Substitutions in a minibinder against a PadR domain

The target was the transcription regulator PadR N-terminal domain-containing protein from Pseudomonadota.

Target sequence: MRPRESNRQGRHLASFALLLCAEAPAHGLALHRSINELLPEGLTVDAGNLYRLLREMEARGTLRSEWSTVGSGAARRVYQITPAGLDELAEWREDIARRRQAFDLFIQRYDALPVRNTRTLKESAR

Starting minibinder sequence: MRVKEKGNKVYIYDDKDNRYEIDAEYAEMFMELLMDPEKASSENPLEIFEEELSKFKFESEEEKRKVAEKHAKVFKEFRGKLKSQ

Predicted structure:
């Protein structure tokens, strides 16, 4: 048993939930569908974790919700981003930008390796 | 828990991929009840669903009760599978 990035999905889940709610108010299943469409192939969003997270985000004030009869005519809980949520979203944007920069550096250094550049290495040995 | 939407139905799957069907119209309510610790542990899910379905329009109390019975049954079966680890 190791406490790895076991909540890695949860950390990124919050950032995507904030982003999507900033674009438009949304209900839980719509958020679930939209997040799945944004994630890399092979990743699935646990619906239970998403609903639990939405409840937690509302409790800490980054989202708010209301009952609404939007779309189909059925009553649905609709989530909206709050000013505090927008501040947190901006922090997520900066964190993600920093991590992307580190990943770009990793790829750059990998691509500079003679051993992993198999085309160049093979041509040199010929 | 995996979830798929298709037509007027929403399918939910336990960790063994058993499929449970709920009406799309009530899926948001179903999911919120399932993820609420107090409501999910209720000994009387039918009563909870009848109360929550009062937020929706029905032609009759009989129709409402039929919908409540259907979803309470799925709820009881599914929640028993969530802790199968």
């Amino acid at each position: 048993m190791r406490p790895r990035e076991s909540n890695r999905q949860g950390r990124h889940l919050a950032s995507f939930a904030l982003l999507l709610c900033a674009e438009a108010p949304a209900h839980g299943l719509a958020l679930h569908r939209s997040i799945n469409e944004l994630l890399p192939e092979g990743l699935t969003v646990d619906a239970g974790n998403l609903y639990r997270l939405l409840r937690e985000m509302e409790a800490r004030g980054t989202l708010r919700s209301e009952w609404s009869t939007v779309g189909s005519g059925a009553a649905r809980r609709v989530y909206q981003i709050t000013p505090a949520g927008l501040d947190e979203l901006a922090e997520w944007r900066e964190d993600i930008a920093r991590r992307r920069q580190a990943f770009d550096l990793f790829i750059q250094r990998y691509d500079a390796l003679p051993v992993r550049n198999t085309r160049t290495l093979k041509e040199s040995a010929r | 828990m995996r979830v798929k939407e298709k037509g007027n139905k929403v399918y939910i799957y336990d960790d063994k991929d058993n499929r449970y069907e709920i009406d799309a119209e009530y899926a948001e309510m179903f999911m919120e009840l399932l993820m609420d610790p107090e409501k999910a542990s209720s000994e009387n899910p039918l009563e909870i669903f009848e109360e929550e379905l009062s937020k929706f329009k029905f032609e009759s109390e009989e129709e409402k009760r039929k919908v409540a019975e259907k979803h309470a049954k799925v709820f009881k079966e599914f929640r028993g599978k969530l802790k199968s680890q």

All structures and changes in binding described here came from a computational model's assessment of predicted interfaces, and none was measured.

The first design was M31F+D36E. Met31, in the binder's first helix, had packed on the target's Tyr51, and Asp36, in the following loop, on the target's Arg55. The pair was strongly disfavored by the calculation. No reliable pose emerged, so there were no new contacts to read. A rigid phenyl ring may have fitted poorly where flexible methionine had been, though the longer acid could also have been responsible.

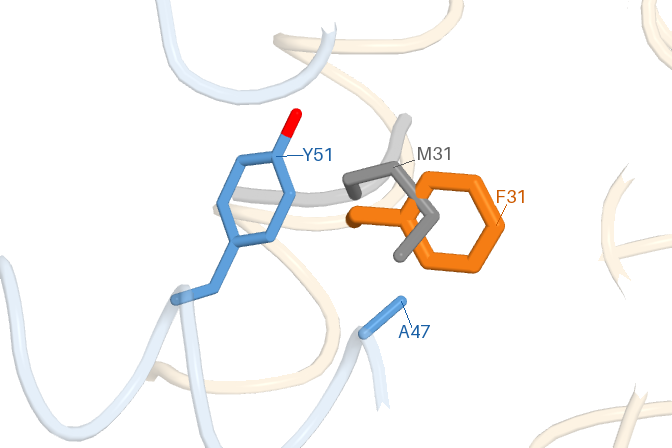
M31F near target Ala47 and Tyr51, with the variant laid onto the earlier pose, the old side chain in gray, the new one in orange and target residues in blue. Here and below, any dashes link polar atoms that lie close in one sampled model; the text follows the consensus of the predictions, so the two can differ.

E28D+E32W changed two glutamates in the binder's first helix. Glu28 had hydrogen-bonded to the target's His27 and Tyr51 and the backbone of Gly28 and Leu29, while Glu32 had packed on target Tyr51 and formed a salt bridge with Arg77. Predicted affinity rose, and this became the running best. Asp28 kept the bonds to Tyr51 and Gly28 and reached the backbone of Arg77. Trp32 lay against the target's Tyr51, Arg55, Trp67 and Arg77, its backbone bonding to Arg55. An indole suits such a patch of aromatic and arginine side chains and plausibly repaid the lost salt bridge, although the shorter acid may have contributed too.

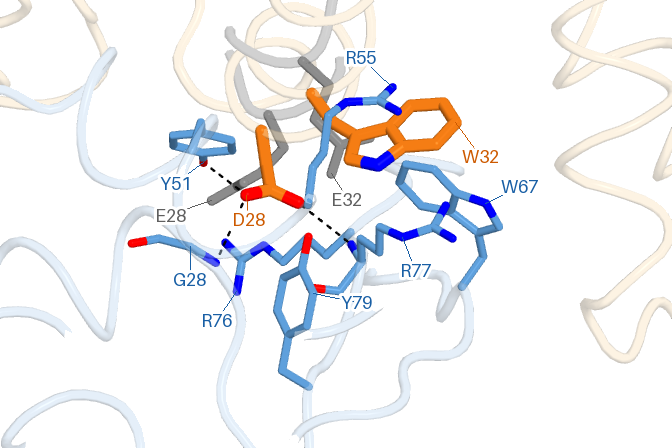
E28D+E32W among target residues including Gly28, Tyr51, Arg55, Trp67 and Arg77.

Next came E5A+D36Y. Glu5, on the binder's first strand, had formed a salt bridge with the target's Arg33, and binder Asp36 another with Arg55. The design was far inferior by the score and could not be placed with confidence. Both charge pairs had been removed together, which was a likely cause but left their separate worth unknown.

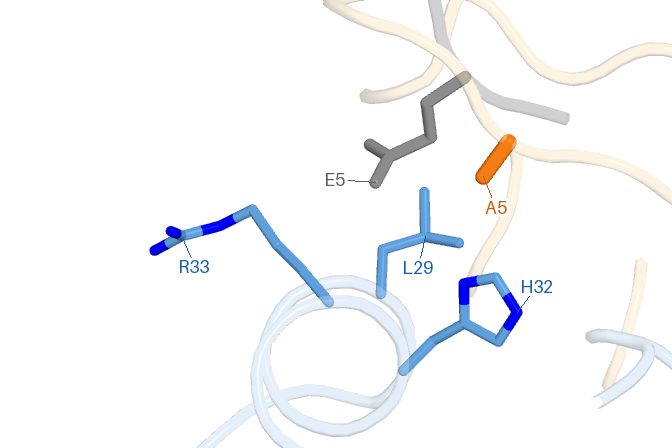
E5A beside target Leu29, His32 and Arg33.

E5G+M29L replaced the same glutamate facing target Arg33, along with Met29 of the binder's first helix, which had rested on the target's Trp67 and Ala75. Predicted affinity fell steeply, and the binding mode was uncertain. Glycine cannot make the salt bridge and tends to loosen a strand, while branched leucine may not have matched methionine's reach.

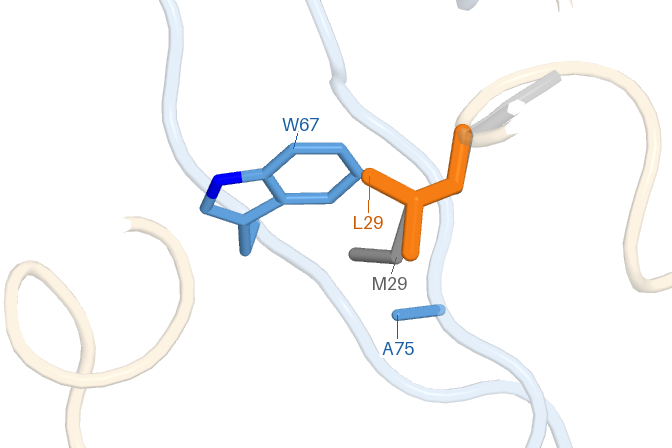
M29L beside target Trp67 and Ala75.

In K55M+K70H, the binder's Lys55, in the third helix, had packed on target Trp67 with its positive charge close to Arg77. Lys70, in the fourth helix, had only grazed target Ser72. This was computed to be favorable and was carried forward as the running best. Met55 packed on Trp67 and Ala75, and His70 made no lasting contact. Binder Phe56 picked up target Ala74, while binder Glu52 lost its bonds to Trp67 and Arg77. Methionine probably helped by keeping lysine's nonpolar length without the repulsion, though it was not tested alone.

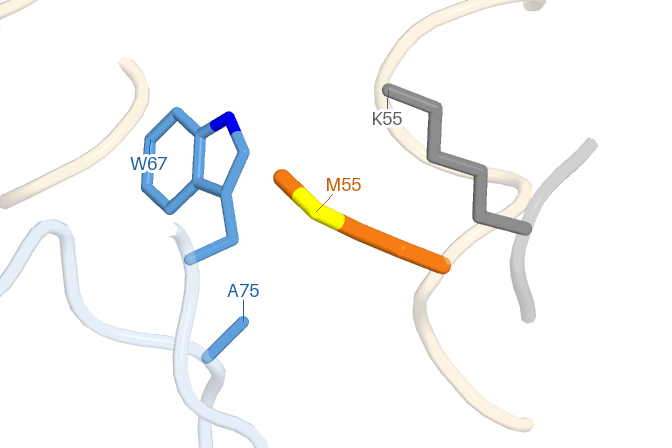
K55M near target Trp67 and Ala75, with the old binder laid onto the new pose.

A27L+D28E lengthened neighboring side chains in the binder's first helix. Ala27 had just brushed target Leu29, and Asp28 had bonded to target Tyr51 and the backbone of Gly28 and Arg77. The calculation disfavored the design heavily and gave no dependable pose. Glutamate had been accommodated here in the starting binder, so any misfit presumably depended on its new surroundings, such as Trp32 or the bulkier Leu27.

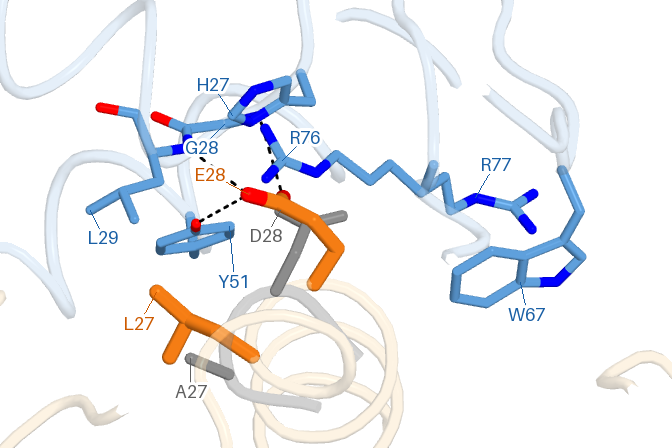
A27L+D28E among target residues including His27, Gly28, Leu29, Tyr51 and Arg77.

V3M+K39Q altered Val3, which had packed on target Ala47 from the binder's first strand, and Lys39, which had no persistent target contact from the second helix. It was computed to be very unfavorable. Met3 extended to the target's Leu29 and His32 as well as Ala47, and Gln39 hydrogen-bonded to Arg55. Elsewhere, binder Asp28 lost its bond to the Arg77 backbone and Trp32 left Tyr51. With gains set against losses, the contacts did not explain so large a drop.

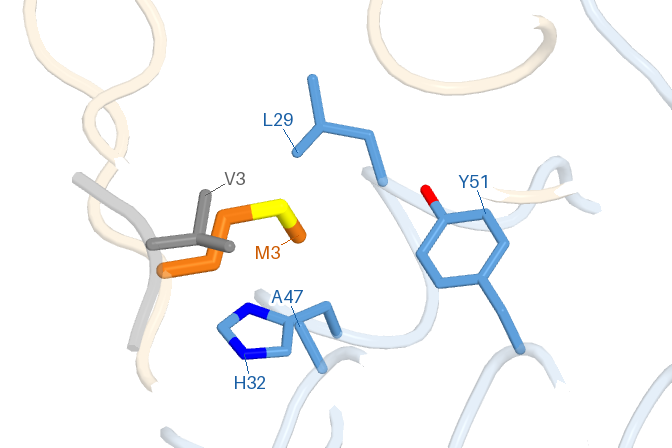
V3M with target Leu29, His32, Ala47 and Tyr51.

M31Q+F56R put polar side chains at two nonpolar binder positions. Met31 had covered the target's Ala47 and Tyr51, and Phe56, in a loop, the target's Ala74 and Ala75. Predicted affinity dropped sharply, with no trustworthy complex to inspect. Those alanines offer no side-chain partner for an amide or a charge, and a new arginine may also have been unwelcome on this arginine-rich face.

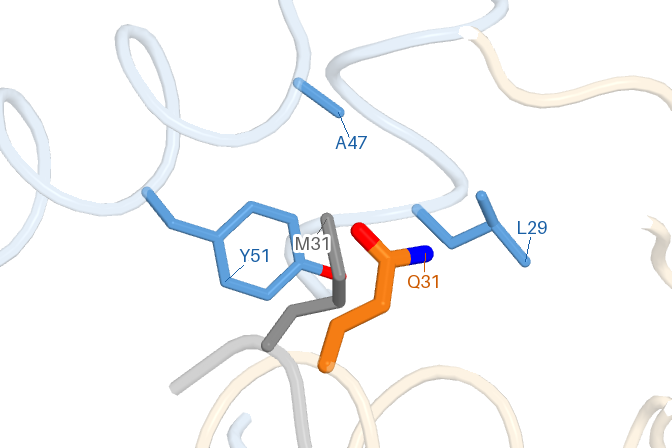
M31Q near target Leu29, Ala47 and Tyr51.

D28G+W32E removed the binder aspartate that bonded to target Tyr51 and nearby backbone, and restored glutamate where the indole had met Tyr51, Arg55, Trp67 and Arg77. The result was much inferior by the score, and its pose was unresolved. Since Glu32 had been compatible with a pose at the start, suspicion fell more on the glycine, though giving up the indole's packing probably cost something too.

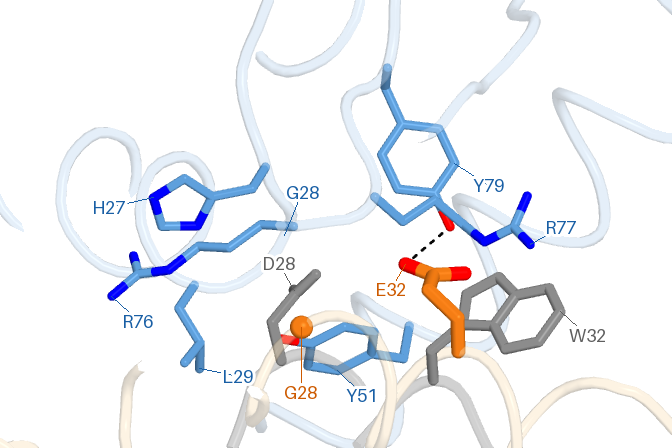
D28G+W32E among target residues including His27, Gly28, Tyr51, Arg76 and Arg77.

V3F+D28E enlarged binder Val3, which had touched target Ala47, and again lengthened Asp28, which had sat against the target's His27, Tyr51 and Arg76. It was strongly disfavored by the calculation, which settled on no clear arrangement. This second setback with Glu28 suggested that the site now preferred the shorter acid, but a bulky ring at position 3 was another possible cause.

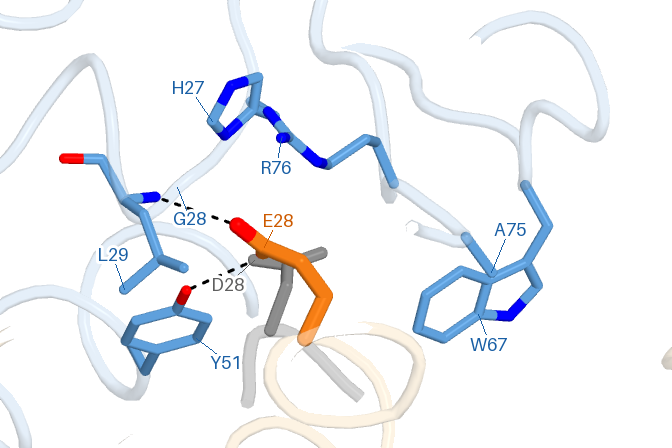
D28E with target residues including His27, Gly28, Leu29, Tyr51 and Arg76.

M31H+D36G took away the binder methionine lying on target Ala47 and Tyr51 and the aspartate paired with target Arg55. The combination was computed to be highly unfavorable and yielded no convincing pose. Histidine is shorter and more polar than methionine, and glycine offers arginine no countercharge, so either could have weakened the modelled hold on this target helix.

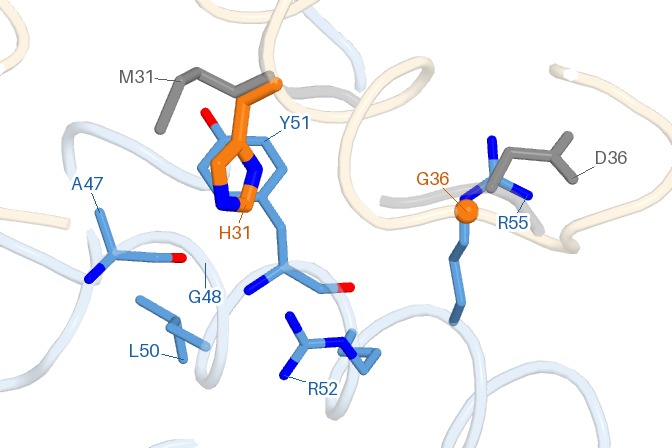
M31H+D36G near target residues including Ala47, Tyr51 and Arg55, with the variant laid onto the earlier pose.

D28G+D36H replaced two binder aspartates, the first hydrogen-bonded to target Tyr51 and the backbone of Gly28 and Arg77, the second salt-bridged to Arg55. Predicted affinity fell a long way, and the binder's placement was doubtful. Neither replacement could reproduce a carboxylate's interactions, and the loss of negative charge probably suited this basic surface poorly.

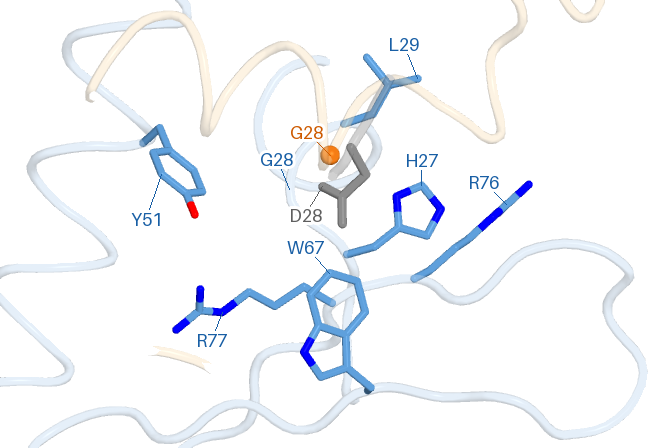
D28G among target residues including His27, Gly28, Tyr51, Arg76 and Arg77.

V3M+E25S revisited binder Val3, still on target Ala47, together with Glu25, a binder loop residue that had packed on target Ala74. The design was superior by the score and became the running best. Met3 again spread over the target's Leu29, His32 and Ala47, and binder Glu5 and Val10 also met Leu29. Ser25 stayed on Ala74 and made a backbone-to-backbone hydrogen bond with Ala75, while binder Tyr26 bonded to the backbone of target Gly73. Trp32 again left Tyr51. The small serine may have let the two loops approach more closely. Because Met3 had made the same contacts alongside K39Q, the opposite outcomes pointed to the partner substitutions and did not establish a benefit from methionine itself.

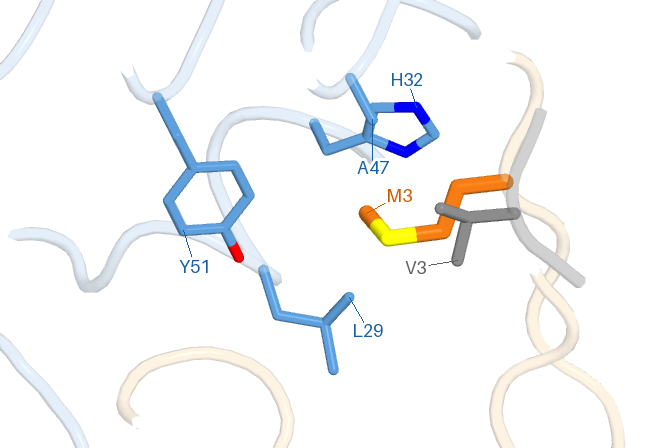
V3M beside target Leu29, His32, Ala47 and Tyr51.

In M1Y+F56S, binder Met1 had packed on target Ala47 and bonded through its backbone to Asp46 and Ala47, and Phe56 had covered the target's Trp67, Ala74 and Ala75. The calculation disfavored this by a wide margin. Tyr1 kept the backbone bonds but not the packing. Ser56 touched Trp67 and bonded to its backbone but left both alanines, and binder Ser25 and Tyr26 lost their bonds to that target loop. New contacts from binder Glu52, Leu53 and Phe58 did not compensate, suggesting that the phenyl ring had helped seat the loop.

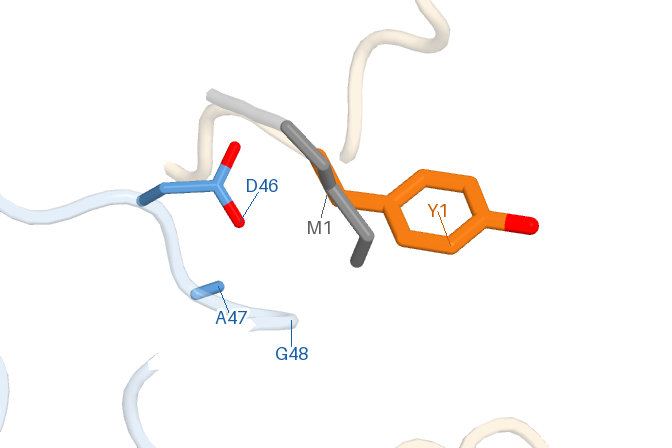
M1Y with target Asp46, Ala47 and Gly48.

D28G+D36T changed binder Asp28, by then bonded to the target's His27 and Tyr51 and the backbone of Gly28, Leu29 and Arg77, and Asp36, still paired with target Arg55. It was computed to be markedly unfavorable, with no credible pose. The added loop contacts evidently could not make up for losing both carboxylates.

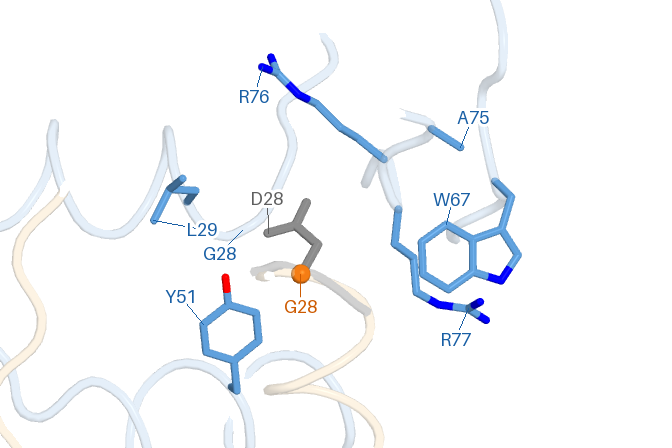
D28G near target residues including Gly28, Leu29, Tyr51, Arg76 and Arg77.

M55D+F56M altered adjacent binder residues, Met55 on target Trp67 and Phe56 on Trp67, Ala74 and Ala75. Predicted affinity fell substantially. Asp55 had no stable target contact, while Met56 touched the target's Trp67, Ser68, Thr69 and Ala75 but not Ala74. Binder Ser25 again lost its hold on Ala74 and Ala75. A short, charged side chain was probably a poor partner for the indole, and the loop pairing had now slipped in both posed designs lacking Phe56.

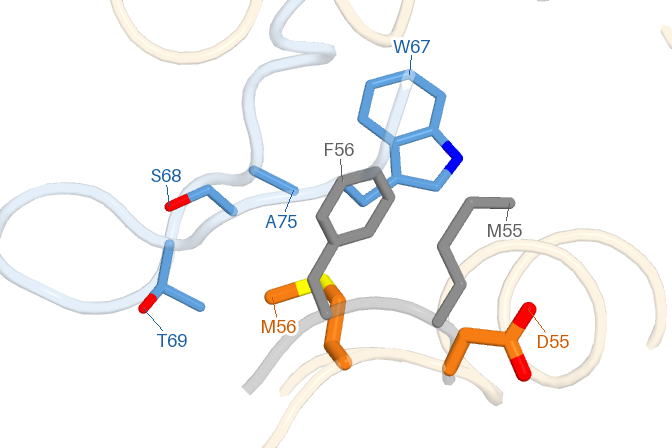
M55D+F56M near target Trp67, Ser68, Thr69 and Ala75, with the old binder laid onto the new pose.

V10I+A27N enlarged two binder residues that had packed on target Leu29, one from the second strand and one from the first helix. The design was inferior by the score, though less severely than the other rejected ones. Both new residues still touched Leu29, and Asn27 added a hydrogen bond to target Tyr51, but binder Met3 lost Leu29 and Met1 its packing on Ala47. The extra bulk may have crowded out these neighbors.

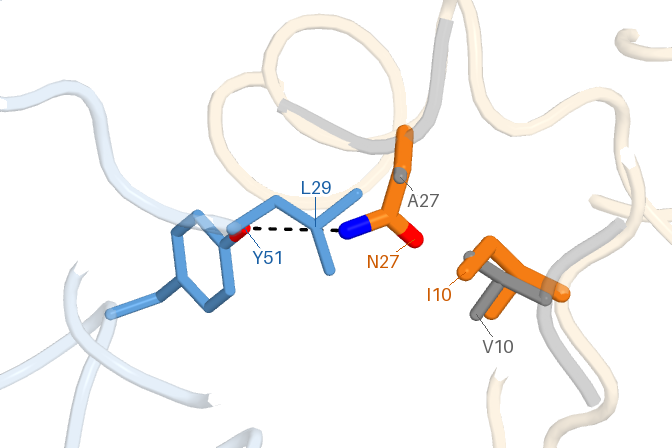
V10I+A27N with target Leu29 and Tyr51.

S25T+M31D changed binder Ser25, paired with the target's Ala74 and Ala75, and Met31, packed on its Ala47 and Tyr51. The calculation strongly disfavored it and found no secure pose. Burying a carboxylate against those largely nonpolar side chains was the likelier cost, though threonine's branch might have disturbed the loop.

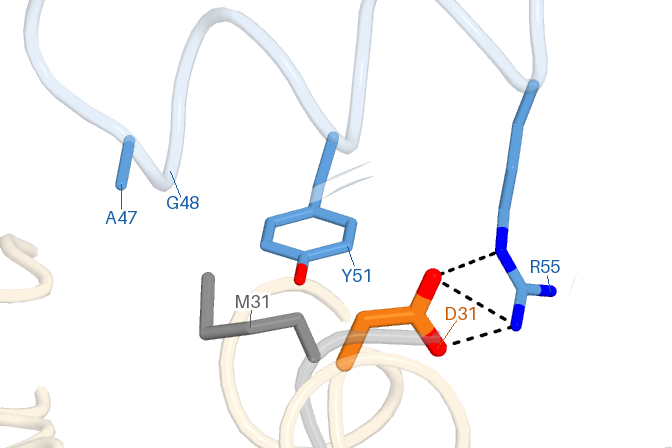
M31D near target Ala47, Gly48, Tyr51 and Arg55.

The best design overall was therefore the one reached with V3M+E25S, carrying V3M+E25S+E28D+E32W+K55M+K70H relative to the start. It was far superior to the starting binder by the score, and its interface was predicted with confidence.

Final sequence: MRMKEKGNKVYIYDDKDNRYEIDASYADMFMWLLMDPEKASSENPLEIFEEELSMFKFESEEEKRKVAEHHAKVFKEFRGKLKSQ

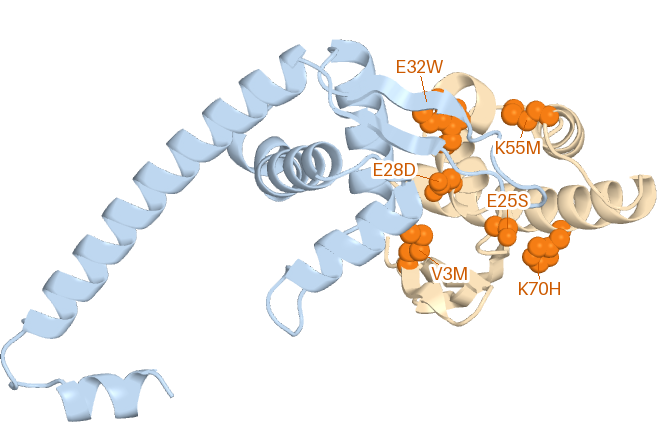
The whole final complex, with the target in pale blue, the binder in pale orange and side chains differing from the start as orange spheres.

Substitutions always came in pairs, so the preferences at single positions were inferences. The predictions favored a binder centered on its first helix, with a short acid at 28 bonding to the target's His27, Tyr51 and nearby backbone, flexible methionine at 31 on Ala47 and Tyr51, and tryptophan at 32 among Arg55, Trp67 and Arg77. They favored flanking acids, binder Glu5 and Asp36, opposite target Arg33 and Arg55. Along the target's Trp67 and the Gly73 to Ala75 loop, they favored methionines at binder positions 29 and 55, phenylalanine at 56 and a small serine at 25. Around target Leu29 and Ala47, the favored design kept methionines at 1 and 3 and compact nonpolar residues at 10 and 27.

On these predictions, the things to avoid were removing the acids, putting polar or ring-bearing side chains at 31, replacing Phe56, placing a charge at 55 and crowding target Leu29. An added hydrogen bond was not enough to raise predicted affinity when established packing was lost with it.